Researcher: The target is the antitoxin SocA-like Panacea domain-containing protein: MKQKERLKWFCNEILRRKLSLDDFDDKLIIQKAVYIAQKLGMDFNYNFGWHVRGVYSSALTVDIYEINDQDLEYSPSPKEREIAEKLLTIRNVFGHISRTFELISTVMYAREDRGMKDSEITEFVKIVKPWFSEKEIERAIQESYKLN

The starting minibinder is: MSKKEIKEAIEFLEKVLEELEKNPEISEEELNALNRALFGLAIEVIKDRSNKELSNKLISLLKRLMRIVYELADKEEDSEDEYDLESYYDKHS

Structure prediction before any mutation:
Amino acid sequence: MKQKERLKWFCNEILRRKLSLDDFDDKLIIQKAVYIAQKLGMDFNYNFGWHVRGVYSSALTVDIYEINDQDLEYSPSPKEREIAEKLLTIRNVFGHISRTFELISTVMYAREDRGMKDSEITEFVKIVKPWFSEKEIERAIQESYKLN
Amino acid sequence: MSKKEIKEAIEFLEKVLEELEKNPEISEEELNALNRALFGLAIEVIKDRSNKELSNKLISLLKRLMRIVYELADKEEDSEDEYDLESYYDKHS
């Protein structure tokens, strides 16, 4: 019940504006942000897999479309606010929210869902996301540890 | 997987990509399956640091796949910056 209200609040918080269903970047940003938030302890209970554009949950997409035109209110807990603030703090580490969340979520997926150690993560991400430099990847590993 | 098996899989997937580039008819499910095949090869390749040539080939294949994904999902128009993904991300901030 409150999960949809929380999702709506979280989308507005992370984007700092209303999510646009016509904006493919907005939907991808939210996919990554929710993935990261779940790993930090804000459990939306979505199952994420590896998609052509990185971590993705089709159930999350369904819920985004369902709630986007609804007027939902939510009062986040202190822990939920803390998690959202962590994401907002890092959102511009690599200049763009979409770039930052793509790289951070990829690193966390490799480590937490695939069990890779840091040296493996760097080599893996160089292959599957070759538009990121080794320096960016190594920083993203460091930033992902800071989030916990 | 042996290095020979990895090379053969890469050659097969390159042929699949060549056909897709000529005739881009593929479902989202098939795109994701192709991506997972390349993902699996990436996991195998990173197990042995002597696989640098194979890693470079996989990077090339993934860049080609991503170009196809962008062309099928977002635009029929050809972006001058599609081949420079780093520049593309900078423009979409």

Modeller: All structures and binding outcomes here are computed, not measured.

Researcher: What does V69A/D74N/E86H in the binder do to the strength of the complex?

Modeller: Nothing notable is predicted, so the starting design remains the template for the next trial. The pose shifts, and shortening V69 in helix 3 leaves it only grazing target V52. Positions 74 and 86 have no steady contact before or after.

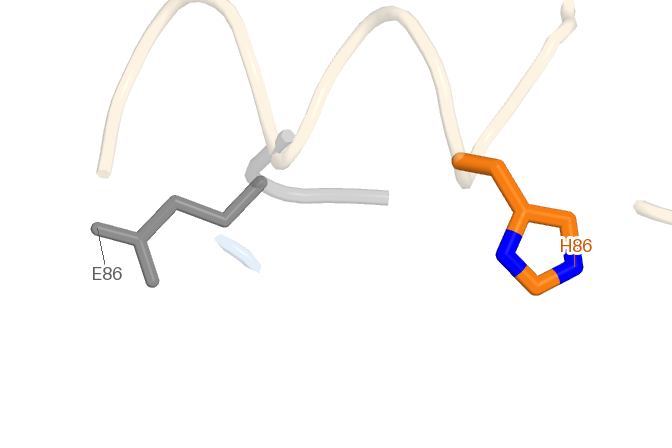
E86H, with the old binder overlaid on the new pose, the old side chain gray, the new orange, and no target residue (blue in close-ups) near enough to draw. These views use one predicted model apiece and draw its polar contacts as dashes; only those that persist from model to model count as bonds in the text.

Researcher: Does N35I sacrifice binding strength?

Modeller: Yes, predicted strength falls sharply, and no reliable pose emerges. N35, in helix 2, hydrogen-bonds to the backbone of target H51 and rests against V52. Isoleucine cannot make that bond, and its branched side chain may crowd this target loop.

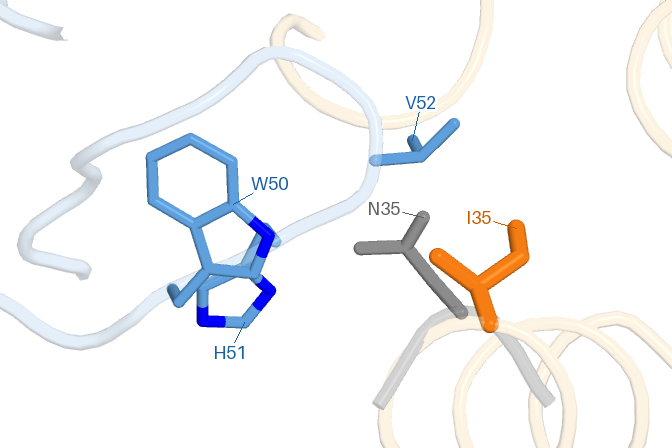
N35I beside target W50, H51 and V52.

Researcher: Would I43V help or hurt the interaction?

Modeller: Help, in the prediction, and it becomes the template. Both side chains pack against target F124 from helix 2, while binder I46 loses its contact with target E120. The contacts don't explain the gain.

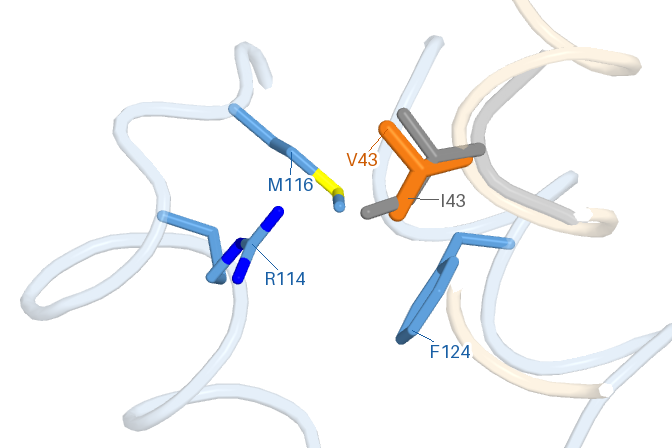
I43V beside target R114, M116 and F124.

Researcher: Does R36I/R49W/V69W render the binder less effective?

Modeller: Yes, far less by prediction, with no convincing pose. R36 in helix 2 and R49 in a loop only brush target W50 and S119, respectively, whereas V69 lies against target V52 and R53. Tryptophan may be too large there, though any of the mutations could contribute.

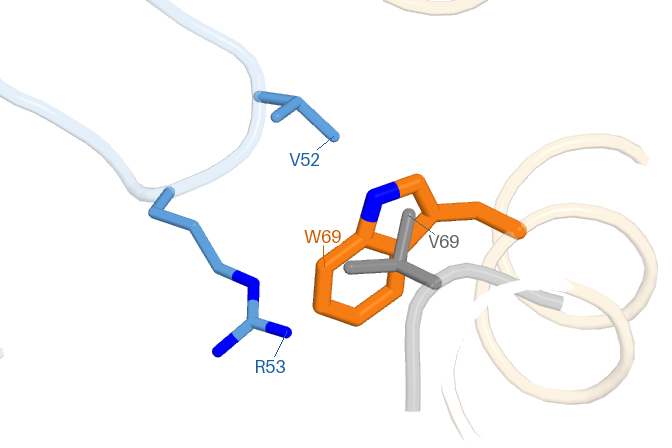
V69W beside target V52 and R53.

Researcher: What does F39W/L58M/I59E do to affinity?

Modeller: It lowers predicted affinity greatly, leaving the pose uncertain. F39, in helix 2, nestles among target W50, Y109, R114 and F124. In helix 3, L58 meets target I127, and I59 meets K126, I127 and P130. A larger ring at 39 or a charge at 59 could disrupt this largely hydrophobic packing.

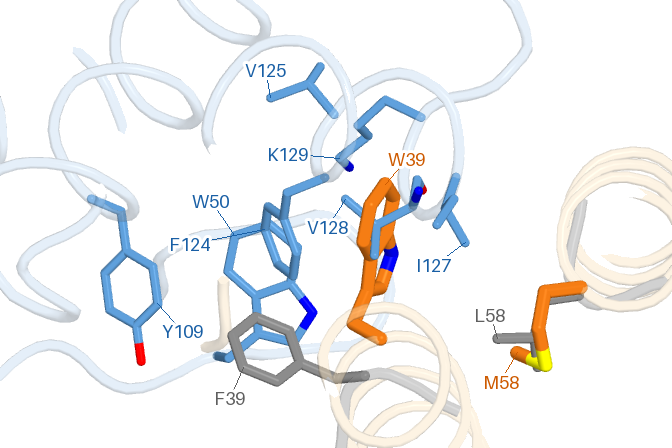
F39W/L58M overlaid on the earlier pose, near target W50, Y109, F124, I127 and V128.

Researcher: Should I expect L62M/S87Q/S93N to boost binding?

Modeller: Yes, a large boost is predicted, and all three enter the template. In helix 3, M62 keeps leucine's contacts with target V128 and P130 but drops I127, while binder I46 regains target E120. Positions 87, in helix 4, and 93, at the tail, make no steady contact. Flexible methionine may fit better, but its effect is not isolated.

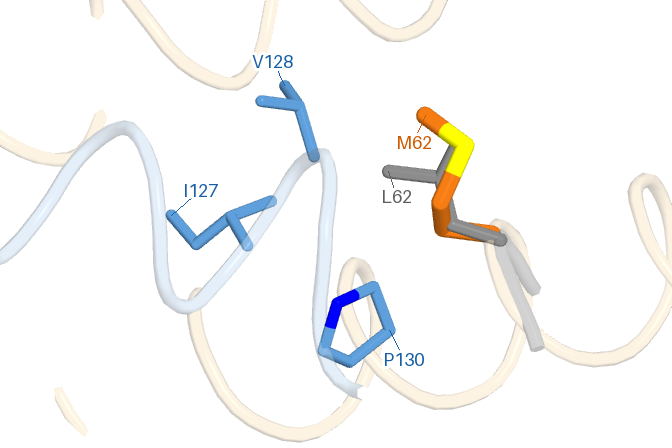
L62M beside target I127, V128 and P130.

Researcher: What does A42E/D81L/Y89I do to the strength of the complex?

Modeller: It weakens the modelled complex severely, and no dependable pose remains. A42, in helix 2, sits against target F124 and I127, where glutamate would probably bury a charge. Loop residue D81 and helix 4's Y89 have no steady target contact in the template.

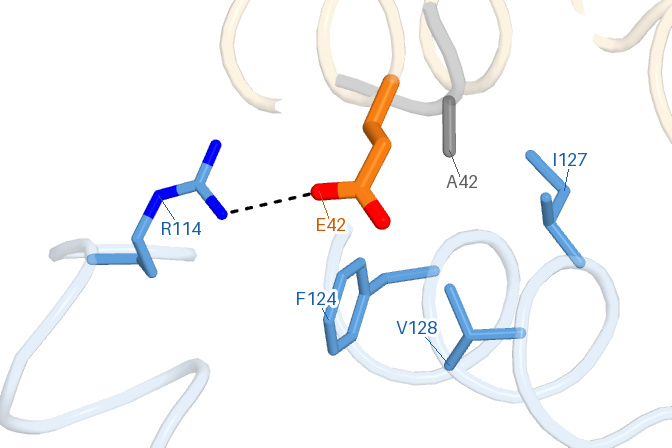
A42E beside target R114, F124, I127 and V128.

Researcher: Does I59T/M66I/V69T sacrifice binding strength?

Modeller: Yes, predicted strength declines, and the pose shifts. Along helix 3, T59 keeps target P130 but loses K126 and I127, position 66 still meets W131, and T69 scarcely reaches V52. Polar threonines probably cover these nonpolar surfaces less well.

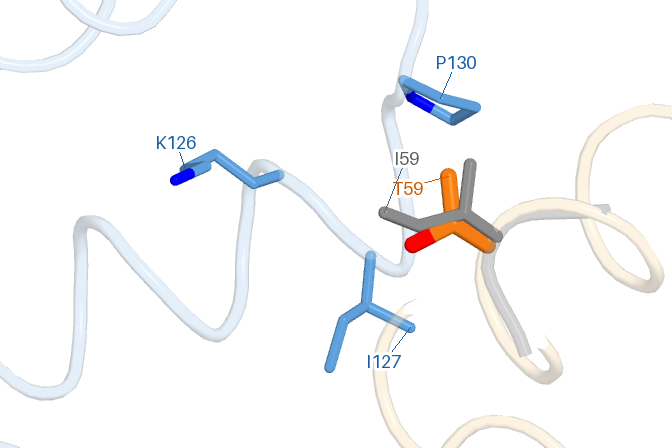
I59T beside target K126, I127 and P130.

Researcher: Would D90A help or hurt?

Modeller: Neither, really, in the prediction, so the template stays. This helix 4 position has no steady target contact with either side chain.

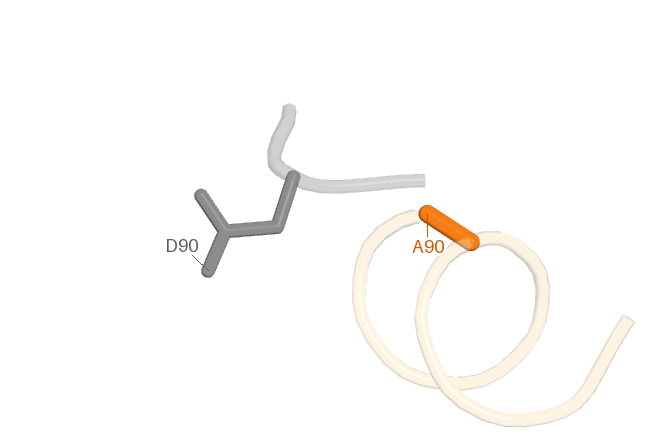
D90A, with the old binder overlaid on the new pose and no target residue near enough to draw.

Researcher: Does A42E/E77H/Y88H render the binder less effective?

Modeller: Yes, it is predicted to be much less effective, without a trustworthy pose. E77, in a loop, and Y88, in helix 4, make no steady target contact. A42E has now accompanied two steep declines with different partners, suggesting that target F124 and I127 accommodate glutamate poorly.

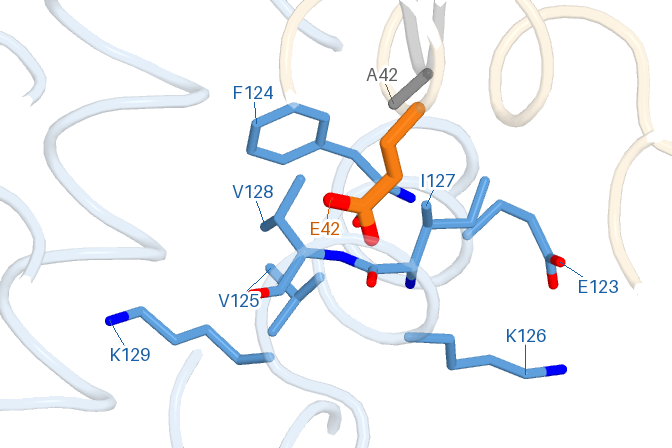
A42E overlaid on the earlier pose, near target E123, F124, I127 and V128.

Researcher: What does I59V/M62F/E77T do to affinity?

Modeller: Predicted affinity holds steady, and the template is unchanged. V59 loses target K126 but keeps I127 and P130, F62 trades P130 for I127 while keeping V128, and position 77 stays out of contact. This patch seems to accept different hydrophobic shapes.

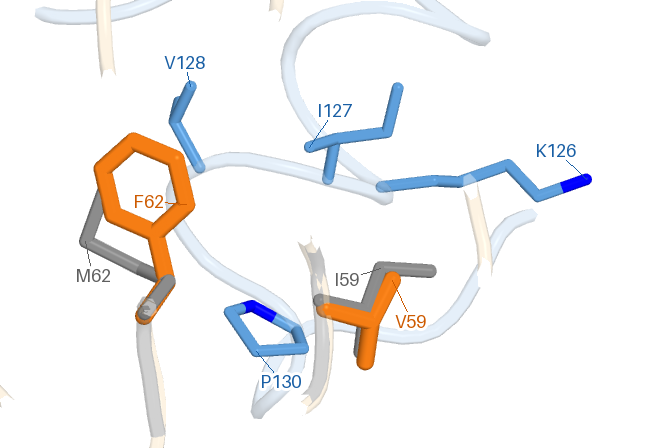
I59V/M62F beside target K126, I127, V128 and P130.

Researcher: Should I expect N35A/Y83D/E86L to boost binding?

Modeller: Yes, a boost is predicted, making this the template. A35 gives up the hydrogen bond to target H51 but keeps V52. Binder R36 gains a hydrogen bond to target W50's backbone, and binder L65 now meets V52. Alanine may let the target loop settle closer, which would make crowding the likelier problem with N35I. The helix 4 mutations make no steady contact but could still contribute.

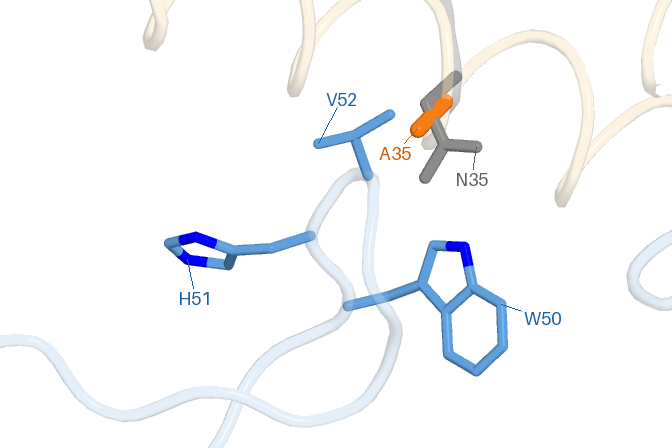
N35A beside target W50, H51 and V52.

Researcher: What does D90A do to the strength of this template's complex?

Modeller: Again, nothing notable is predicted. D90 now skims target H96 and R99, but losing such marginal contact seems to cost nothing.

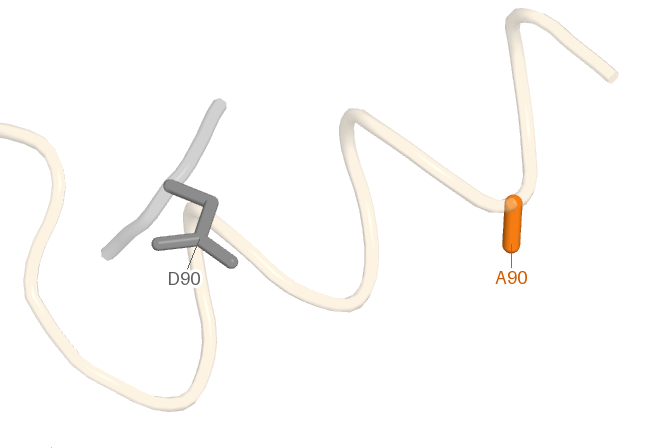
D90A, with the old binder overlaid on the new pose and no target residue close enough to show.

Researcher: Does S55I sacrifice binding strength?

Modeller: No, predicted strength is preserved, and the template keeps serine. In helix 3, isoleucine turns a glancing touch on target I127 into real packing. That may add little because binder A42, L58 and I59 already cover it.

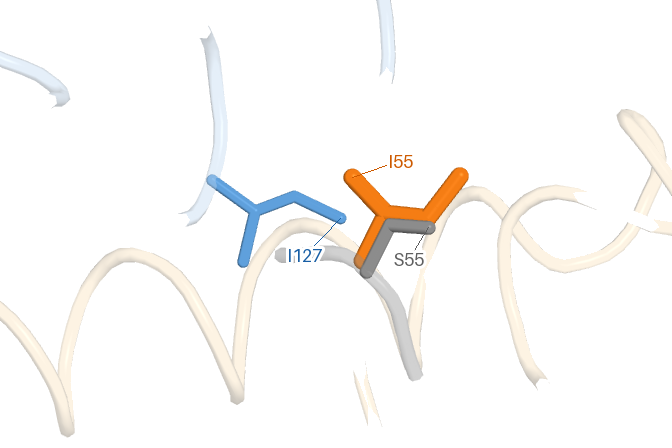
S55I beside target I127.

Researcher: Would A35T/R36K/E82R help or hurt?

Modeller: Hurt, the prediction says. T35 touches target H51 as well as V52, but K36 loses the bond to W50, and binder N32 loses its hydrogen bonds to H51 and V52. R82, in helix 4, makes no steady contact. The shifted pose brings new contacts, including a salt bridge from binder D83 to target K27, which apparently don't compensate. Like isoleucine, branched threonine may crowd the loop.

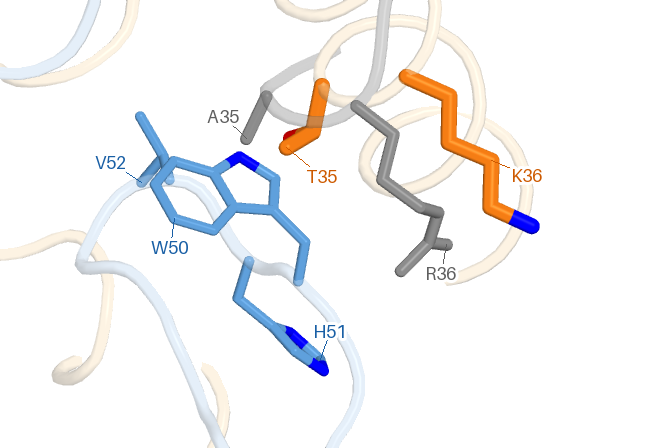
A35T/R36K beside target W50, H51 and V52.

Researcher: Does G40D render the binder less effective?

Modeller: No, it is predicted to be equally effective, and the template stands. The pose shifts, but neither residue at this helix 2 position holds a target contact.

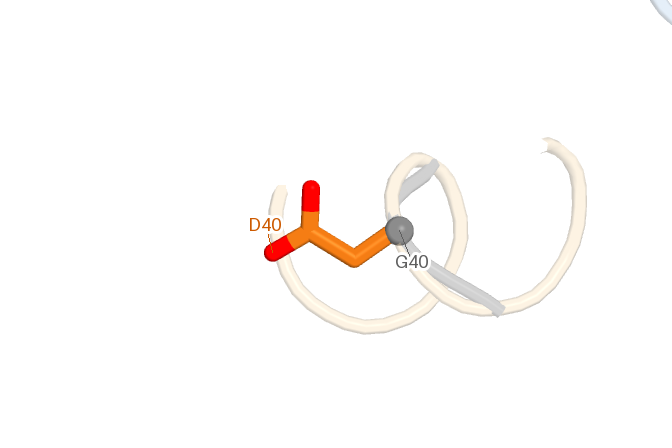
G40D, with no target residue near enough to draw.

Researcher: What does F39M/L58R/D90R do to affinity?

Modeller: Nothing meaningful is predicted, so none is kept. M39 retains phenylalanine's partners and adds target V128, R58 leaves I127, and R90 makes no steady contact. As the pose shifts, binder I46 and M62 pick up target I127, while binder A42, I59 and M62 each lose a partner. Gains and losses may cancel.

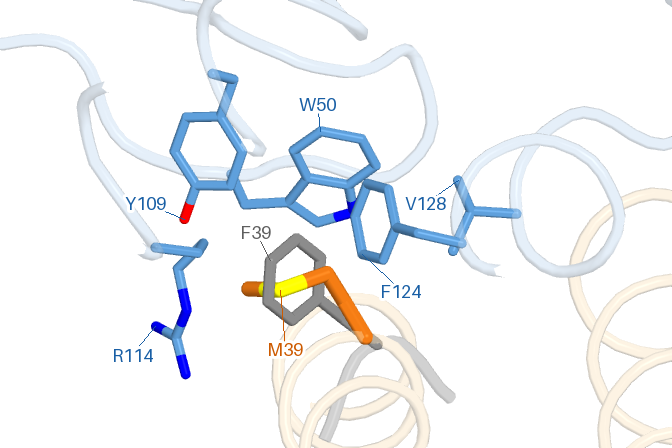
F39M among target W50, Y109, R114, F124 and V128.

Researcher: Should I expect F39L/V43P/D90N to boost binding?

Modeller: No, expect a decline. L39 keeps the same partners, P43 touches target M116 as well as F124, and N90 makes no steady contact, while binder I46 loses target E120. Proline lacks the backbone hydrogen a helix needs, so distortion of helix 2 is plausible, though not isolated.

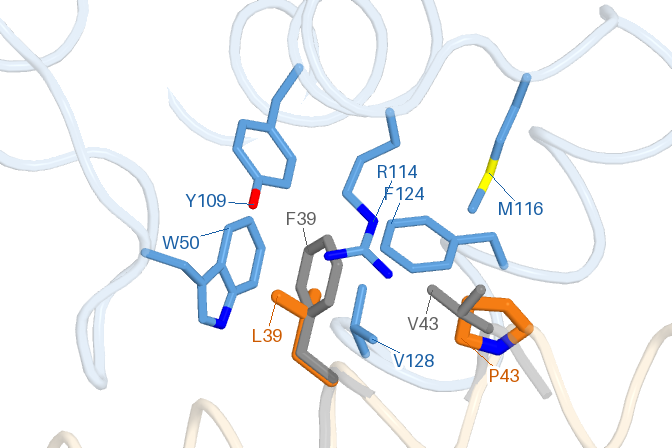
F39L/V43P among target W50, Y109, R114, M116, F124 and V128.

Researcher: Which design is best overall?

Modeller: The template carrying N35A/I43V/L62M/Y83D/E86L/S87Q/S93N, predicted to bind far better than the start, with a confidently modelled interface: MSKKEIKEAIEFLEKVLEELEKNPEISEEELNALARALFGLAVEVIKDRSNKELSNKLISLMKRLMRIVYELADKEEDSEDEDDLLQYYDKHN

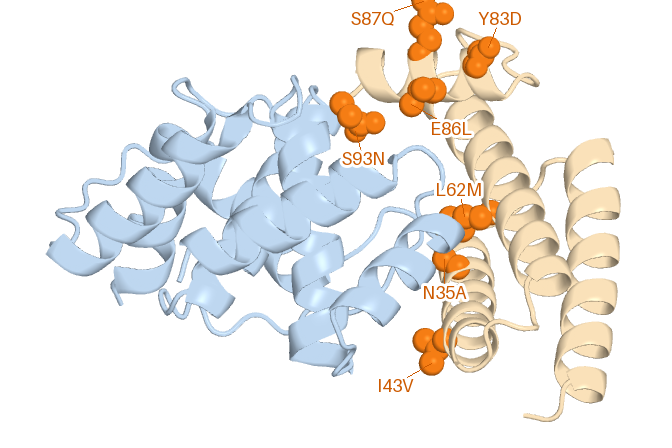
The final complex, with the target pale blue, the binder pale orange and the mutated side chains as orange spheres.

Researcher: What does this target want from a binder?

Modeller: The predictions favor hydrophobic packing from helices 2 and 3. Binder position 39 suits phenylalanine, or possibly methionine, among target W50, Y109, R114 and F124. Small A42 and V43, together with I46, cover target F124. Binder L58, I59 and M62 cover target I127, V128 and P130, with some freedom of shape.

At the target's W50–R53 loop, they favor a small residue at binder position 35, nonpolar L65 against V52, hydrogen bonds from binder N32 and R36, and a salt bridge from binder E28 to target R53.

They disfavor isoleucine at 35. On the weaker evidence of combined mutations, they also argue against threonine there, glutamate at 42, proline at 43, polar residues at 59 and tryptophan at 39 or 69.